Sequence edits in a minibinder against a HicA family toxin

The target was a type II toxin-antitoxin system HicA family toxin from Aureispira.

Target sequence: MAKRKLKYTPANLKKLENLFKEVGYKIIYEKGHFNSGYCIVNERKTIVVNKFYKTDTRITCLLTILNEIEVSIEDLEPETGTFYQDLDF

Starting binder sequence: GIRVEYIITPDYVKVNIIMIDDGKEIAKFVLILKKPYSKVTKEIVKEFLKKVMGIDLSDVEFDEKYYIVN

Predicted complex (target, then binder):
């Protein structure tokens, strides 16, 4: 299985956003003095990313969060599961 | 109580915000901060919680710990 580094493109940002939404996260882009963060409160899952970040920084933030959470491949649509399994982050 | 852990790396600071009741973790929030950050952390933590979750922690004292990861 050959894995490739993710290119930081708008299309791949959208795929990452869809991945998190399939896992049950609401994604919020907000102005603030923070870069990104996430929380799980009473089974509510929320990701926040600074809304003034460009595509490459948004992807970096989301990949950092992806490393922190558990993802069950069974919860993903097949296309998203393939994308997730091919990530090298 | 509220425990705040600052995990300092070369590229960013990860902030774990942990709510504890009766010695048990009941909620966890994670915040990522990139340089330059100034005037850290208590105010940024409060801003994050208010804006994202609607939680107002004015006048709440935090148990803060700092960890350096190289």
């Amino acid at each position: 299985m050959a894995k490739r580094k993710l290119k930081y493109t708008p299309a791949n940002l959208k795929k990452l956003e869809n991945l998190f939404k399939e896992v049950g996260y609401k994604i919020i882009y907000e102005k603030g003095h923070f870069n990104s963060g996430y929380c799980i409160v009473n089974e509510r899952k929320t990701i926040v990313v600074n809304k003034f970040y460009k595509t490459d920084t948004r992807i970096t933030c989301l990949l950092t969060i992806l490393n922190e959470i558990e993802v069950s491949i069974e919860d993903l649509e097949p296309e998203t599961g393939t994308f997730y399994q091919d990530l090298d982050f | 109580g509220i425990r705040v852990e600052y995990i300092i790396t070369p590229d960013y600071v990860k902030v774990n915000i942990i709510m504890i009741d009766d010695g048990k973790e009941i909620a966890k929030f994670v915040l990522i901060l990139k340089k330059p950050y100034s005037k850290v952390t208590k105010e940024i933590v409060k801003e994050f919680l208010k804006k994202v979750m609607g939680i107002d922690l004015s006048d709440v004292e935090f148990d803060e710990k700092y960890y350096i990861v190289n």

All structures and binding outcomes described here are predictions, with no experimental measurements behind them.

The first variant, I32->F/K34->P, was computed to be favorable relative to the starting design. On the binder's third strand, I32 had made a backbone hydrogen bond with target S36. Phenylalanine kept it, added another with target N35, and packed against target S36, Y38 and the helix residues T64, I65 and E68. In the following loop, proline gave up the lysine's backbone bond to target N35 but lay against both F34 and N35. Binder E47 and K51 each lost some contact. The new aromatic ring plausibly bridged the target's strand and helix, although the edits were not separated. This variant became the reference, the best design so far.

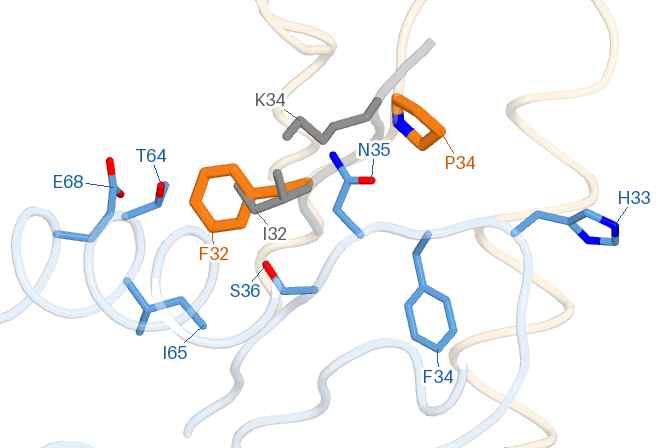
I32->F/K34->P near target F34, N35, T64, I65 and E68, with old side chains gray, new ones orange and target residues blue. Each close-up shows one of several predicted models, with close polar atoms joined by dashes; only those that persist from model to model count as bonds in the text.

F32->L was computed to be strongly unfavorable. The binder could no longer be placed reliably on the target. Leucine is hydrophobic but lacks phenylalanine's broad, flat face, suggesting that size and shape mattered between target Y38 and the helix.

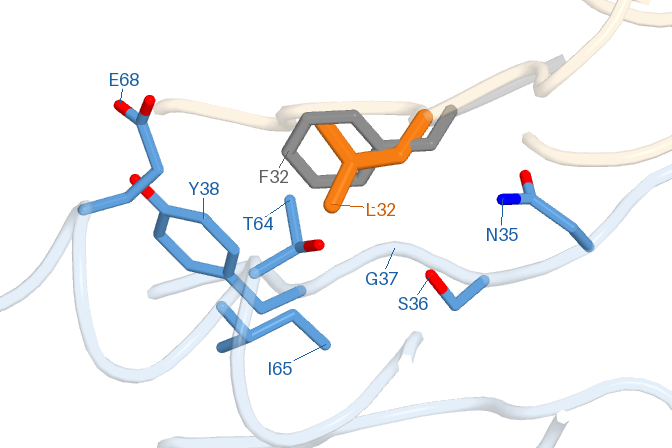
F32->L beside target S36, Y38, T64, I65 and E68.

The pair K14->Q/P34->A was computed to be unfavorable. Binder K14, on the second strand, had formed a salt bridge with target E68, which the uncharged glutamine only grazed. Alanine regained a backbone bond to target N35 but lost proline's packing against target F34 and N35. Either loss could have been responsible.

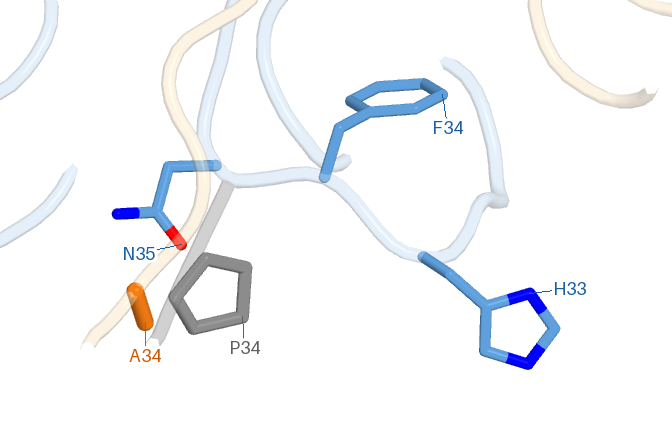
P34->A next to target H33, F34 and N35.

For I20->F/L31->I/K51->R/I68->V, the computed effect was neutral, and the reference was retained. Binder positions 20 and 68 had no persistent target contact before or after. On the third strand, L31 had packed against target F34, whereas isoleucine only brushed F34, S36 and G37. In the binder's helix, R51 found no stable partner and E47 lost a hydrogen bond to target H33.

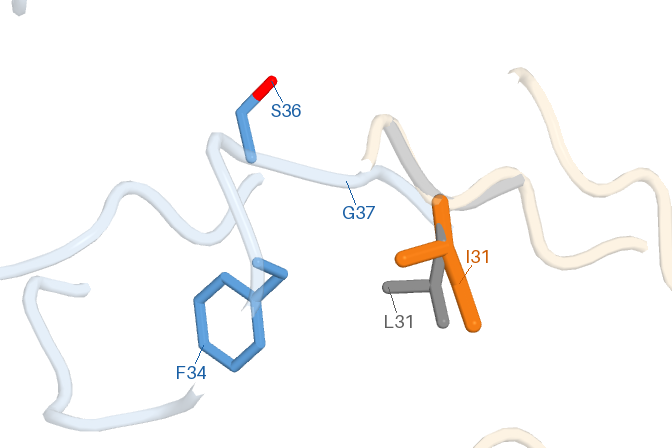
L31->I with target F34, S36 and G37.

F32->Y/P34->F/F48->I/K51->Y was also computed to be neutral, although the binder docked differently. Y32 still met the target helix and hydrogen-bonded to its E68, but now paired its backbone with target C39. The binder's new F34 lay against target Y53, T57, T60, C61 and T64. In the binder's helix, I48 contacted target F34 and Y38, and Y51 contacted target H33. This alternative arrangement offered no predicted advantage and was not kept.

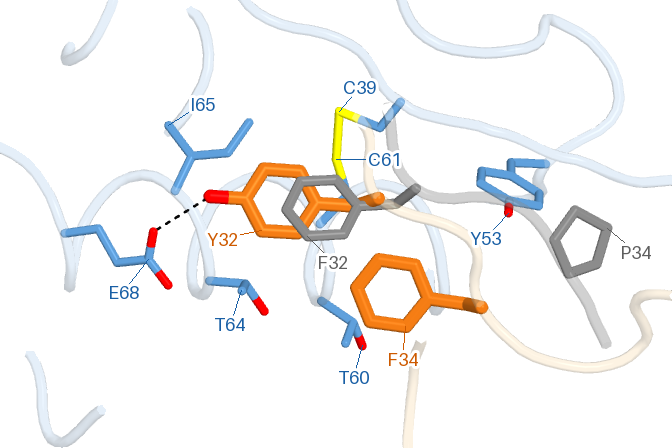
F32->Y/P34->F among target C39, Y53, T60, T64 and E68.

M19->L/K39->V made essentially no computed difference and was not carried forward. Neither site, one on the binder's second strand and one in its helix, engaged the target consistently with either side chain.

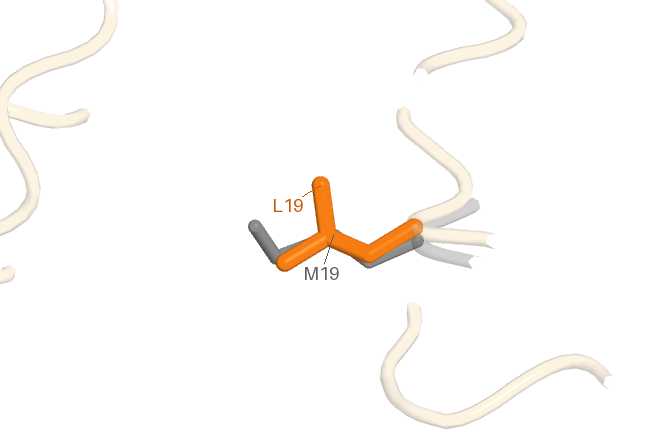
M19->L, with no target residue near enough to be drawn.

Tested without their earlier companions, the edits L31->I/K51->R were again computed to be neutral. Isoleucine loosened the contact with target F34, while binder V52 gained packing there. Arginine hydrogen-bonded to the backbone of target K31, a residue the lysine had scarcely reached. The gains and the loss may have offset each other, and the reference stood.

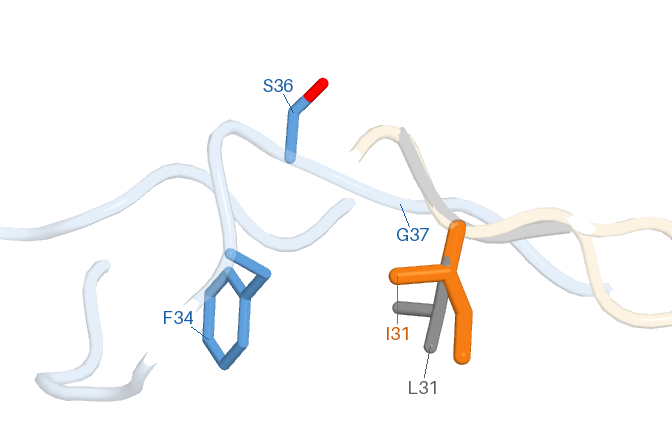
L31->I facing target F34, S36 and G37.

An unfavorable result was computed for A27->R/P34->Y. On the third strand, arginine lost alanine's faint contact with target V41. Tyrosine packed against target T60 instead of F34 and N35, and the binder shifted. As with the earlier phenylalanine, a large ring at binder position 34 coincided with a changed placement, suggesting that compact proline suited the original one better.

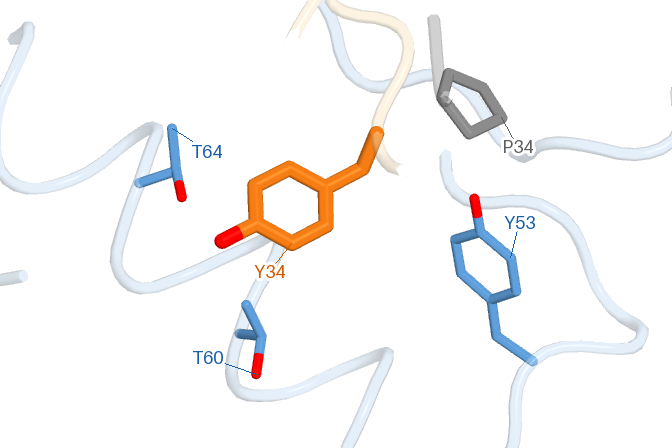
P34->Y near target Y53, T60 and T64, with the old binder superimposed on the new placement.

Y12->L/V30->G/L31->F/F32->Y was computed to be strongly unfavorable and yielded no dependable complex. In the reference, binder loop residue Y12 had rested on target T64, V30 had paired with and packed against target Y38, and L31 and F32 had continued that contact strip. Glycine removes a side chain and tends to destabilize strands, making it a plausible cause, but no edit was isolated.

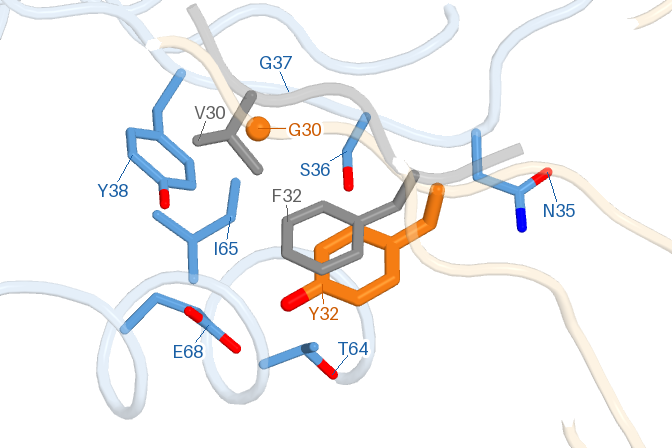
V30->G/F32->Y alongside target S36, Y38, T64 and E68.

A27->F/L31->H was computed to be unfavorable, again without a reliable placement. The edits put a bulky ring where alanine had just reached target V41, and a polar one where leucine had met target F34. Crowding or lost hydrophobic contact was possible, but neither could be confirmed.

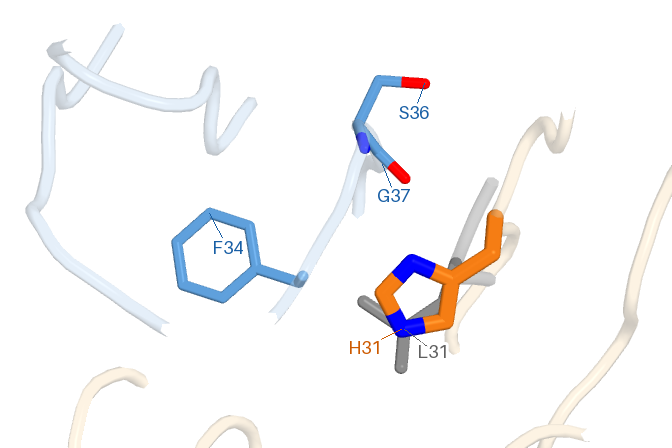
L31->H close to target F34, S36 and G37.

The combination I7->A/N16->E/A27->G/K51->R was computed to be favorable and became the reference. R51 hydrogen-bonded to the backbone of target K31, G27 lightly touched target I40 and V41, and binder E47 lost a hydrogen bond to target H33. Positions 7 and 16, on the binder's first two strands, made no lasting target contact. Because the same arginine bond had appeared in a neutral variant, the contacts did not clearly explain the gain.

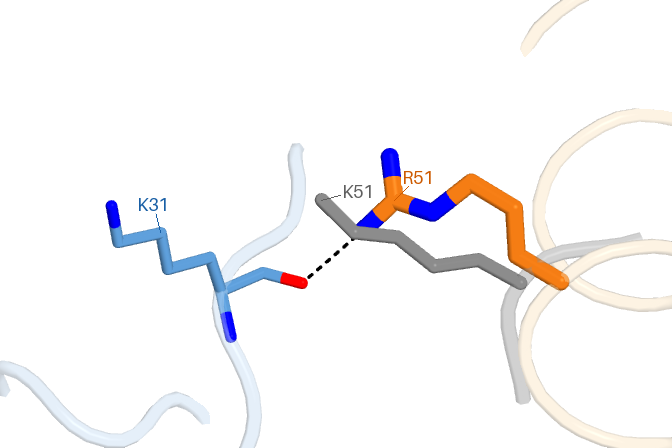
K51->R beside target K31.

The single edit V45->A was computed to be favorable and was carried into the reference. Neither residue at this site in the binder's helix had steady contact with the target, so the interface offered no explanation. Alanine's greater helix propensity may have helped the binder's own fold.

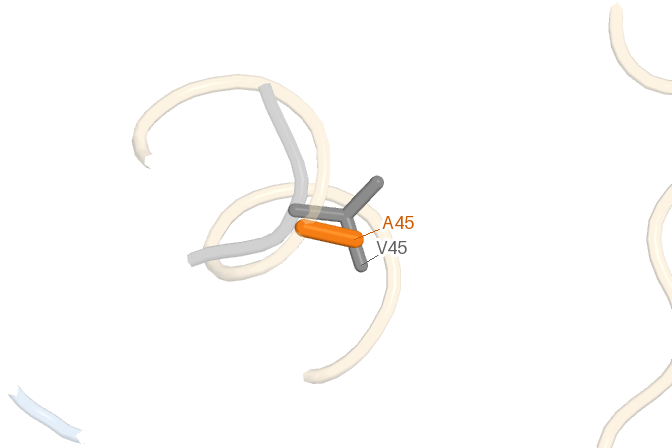
V45->A, with no target residue within drawing distance.

For L33->F, the computed effect was unfavorable. This third-strand leucine had packed against target F34, and phenylalanine reached target H33 as well. Farther away, binder F29 lost its packing against target V41 while binder M19 took it up. The larger ring may have disturbed how the strand was seated, despite its added local contact.

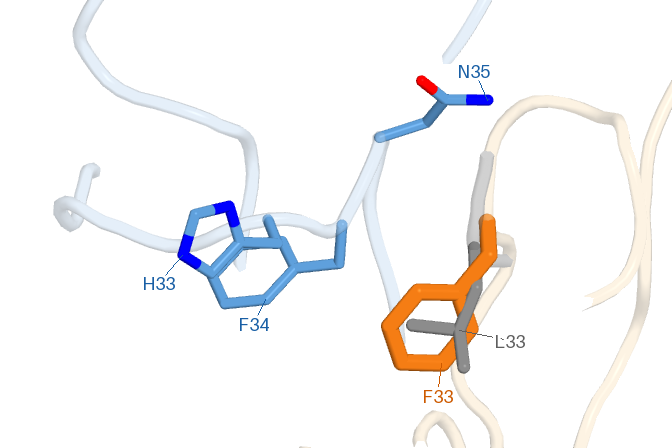
L33->F with target H33, F34 and N35.

F32->T was computed to be strongly unfavorable. Threonine preserved the backbone bonds with target N35 and S36 but packed only against N35, abandoning target Y38 and the helix. Binder Y12 also lost its packing against target T64. New contacts from binder L31 to target F34 and from binder M53 to target R44 did not compensate. Together with the leucine result, this suggested that the ring's packing was central and that backbone pairing alone could not replace it.

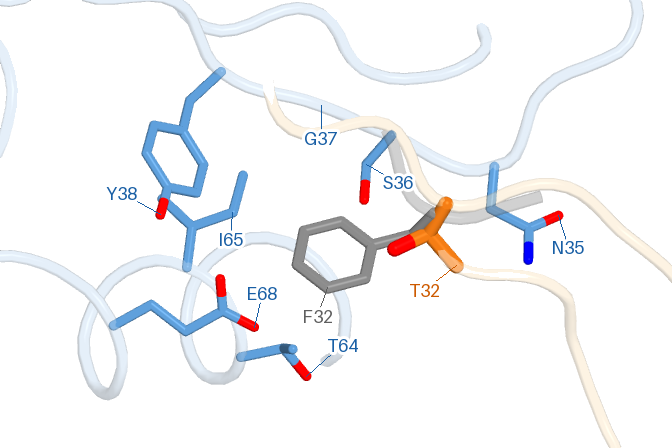
F32->T opposite target N35, S36, Y38, T64, I65 and E68.

L31->I/F48->Y was computed to be unfavorable. Binder position 31 made only glancing contacts before and after. From the binder's helix, F48 had packed against target F34 and V48, whereas tyrosine merely skimmed F34. Since L31->I had been tolerated earlier, the likelier cause was the added hydroxyl at a nonpolar patch.

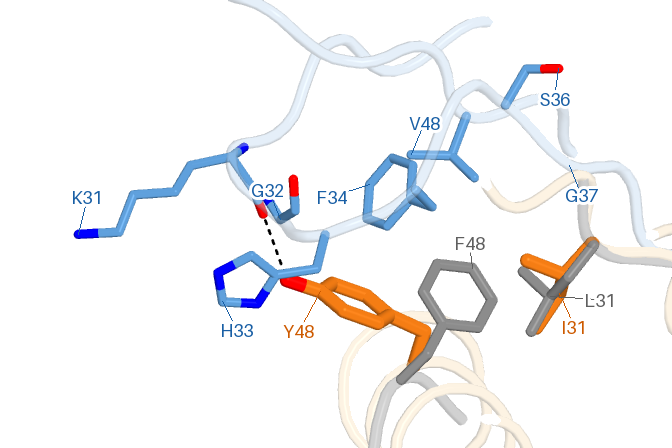
L31->I/F48->Y near target H33, F34, G37 and V48.

With I26->M/K28->E/F32->Y/F48->Y, the outcome was likewise computed to be unfavorable. On the third strand, M26 remained at the margin of target V41 and N42, and E28 kept the backbone bond with target I40. Y32 retained its backbone pairing but no longer packed against target I65 or E68, while Y48 exchanged target V48 for G32. Both tyrosines thus lost a hydrophobic partner, though their separate effects were unresolved.

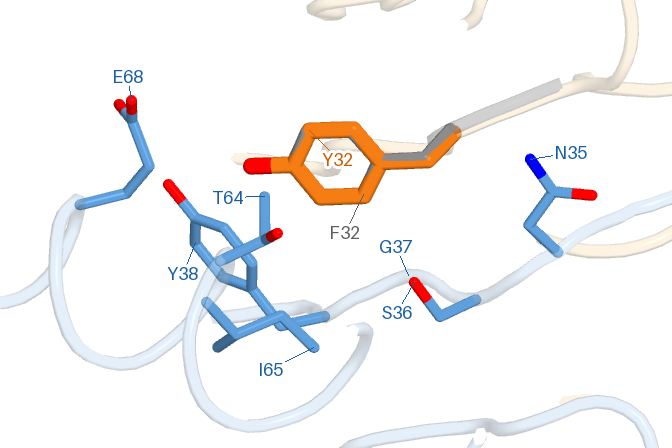
F32->Y amid target S36, Y38, T64, I65 and E68.

A favorable result was computed for L31->I/L33->I, which became the reference. Both isoleucines touched the target only lightly, and position 33 gave up its packing against target F34. The gains appeared in the binder's helix: I44 packed against target F34, E47 recovered its hydrogen bond to target H33, and F48 reached target G37. Beta-branched residues suit strands and may have let the helix settle more closely. L31->I had brought no gain in earlier combinations, which pointed to L33->I or to the pair.

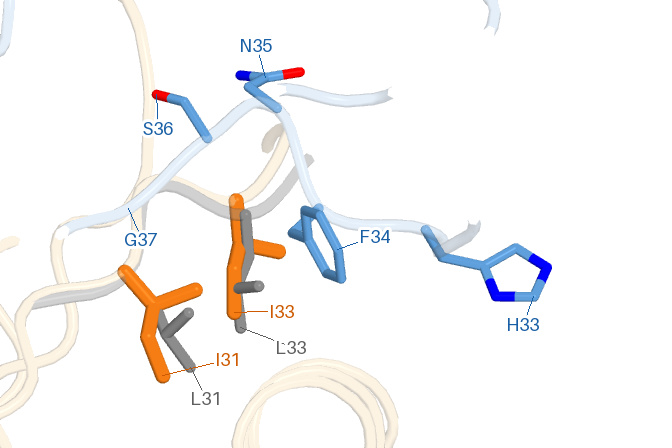
L31->I/L33->I along target H33, F34, N35, S36 and G37.

K39->V on its own was computed to be unfavorable, although it had been neutral alongside M19->L in an earlier reference. The site still lacked any steady target contact, but binder I44 lost its packing against target F34. An indirect effect on the binder's helix, dependent on the surrounding sequence, was one possible reading.

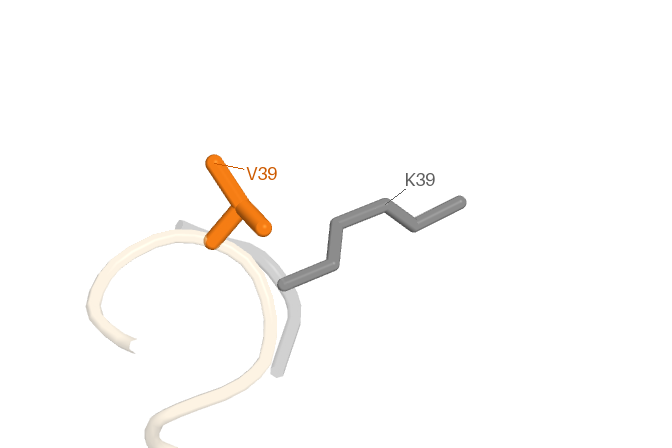
K39->V, with no target residue close enough to appear.

Y12->H/E47->R was computed to be strongly unfavorable. Histidine lost the tyrosine's packing against target T64 and only grazed target N35. Binder E47 had packed against target H33 and hydrogen-bonded to both its backbone and side chain, and the oppositely charged arginine kept none of this. Binder F32 also lost packing with target I65, as did binder I44 with target F34. The damage could not be assigned to one edit.

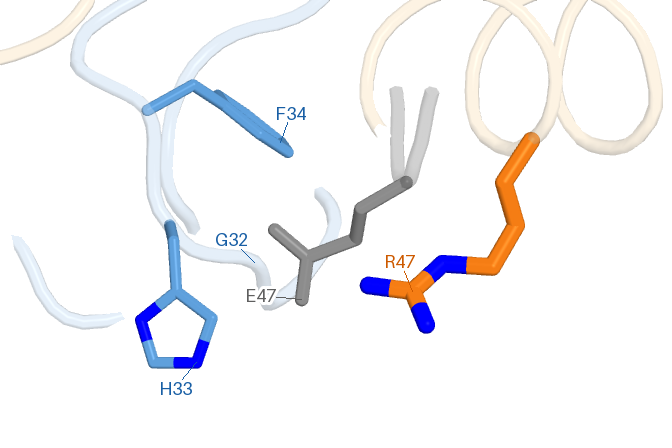
E47->R by target G32, H33 and F34.

The best design was therefore the reference established by L31->I/L33->I, carrying I7->A/N16->E/A27->G/L31->I/I32->F/L33->I/K34->P/V45->A/K51->R. It was computed to be far more favorable than the start, and its interface was predicted with confidence.

Final binder sequence: GIRVEYAITPDYVKVEIIMIDDGKEIGKFVIFIPKPYSKVTKEIAKEFLKRVMGIDLSDVEFDEKYYIVN

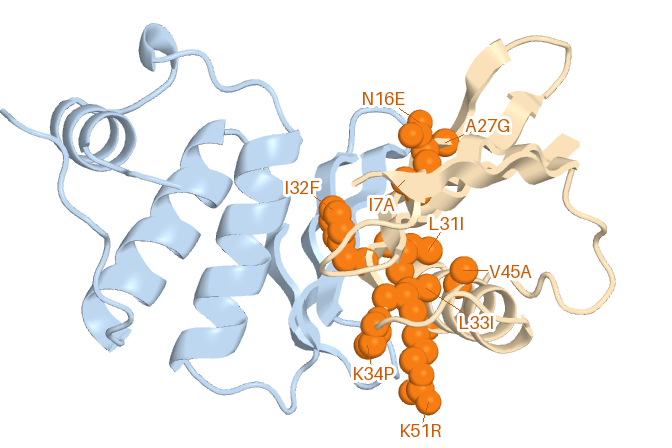
The whole final complex, with the target pale blue, the binder pale orange and side chains that differ from the start as orange spheres.

Overall, the predictions favored a binder strand whose backbone paired with target I40, Y38, S36 and N35 through positions 28, 30 and 32, with hydrophobic F29 covering target C39 and V41, and V30 lying against target Y38. The clearest preference was for phenylalanine at binder position 32, spanning target Y38 and the helix residues T64, I65 and E68. Around it, the favored design had isoleucines at 31 and 33, a compact proline at 34, aromatic Y12 against target T64, and positively charged K14 opposite target E68.

In the binder's helix, the predictions favored nonpolar I44, F48, V52 and M53 over the patch formed by target F34, C39 and V48. They also favored a design with E47 hydrogen-bonded to target H33, R51 reaching target E30 and K31, and alanine at 45. They argued against leucine or threonine at binder position 32, phenylalanine at 33 and, in the final sequence, valine at 39. Less certainly, because the edits came in groups, they disfavored tyrosine at 48, bulky residues at 27, glycine at 30, loss of the charge at 14 and its reversal at 47.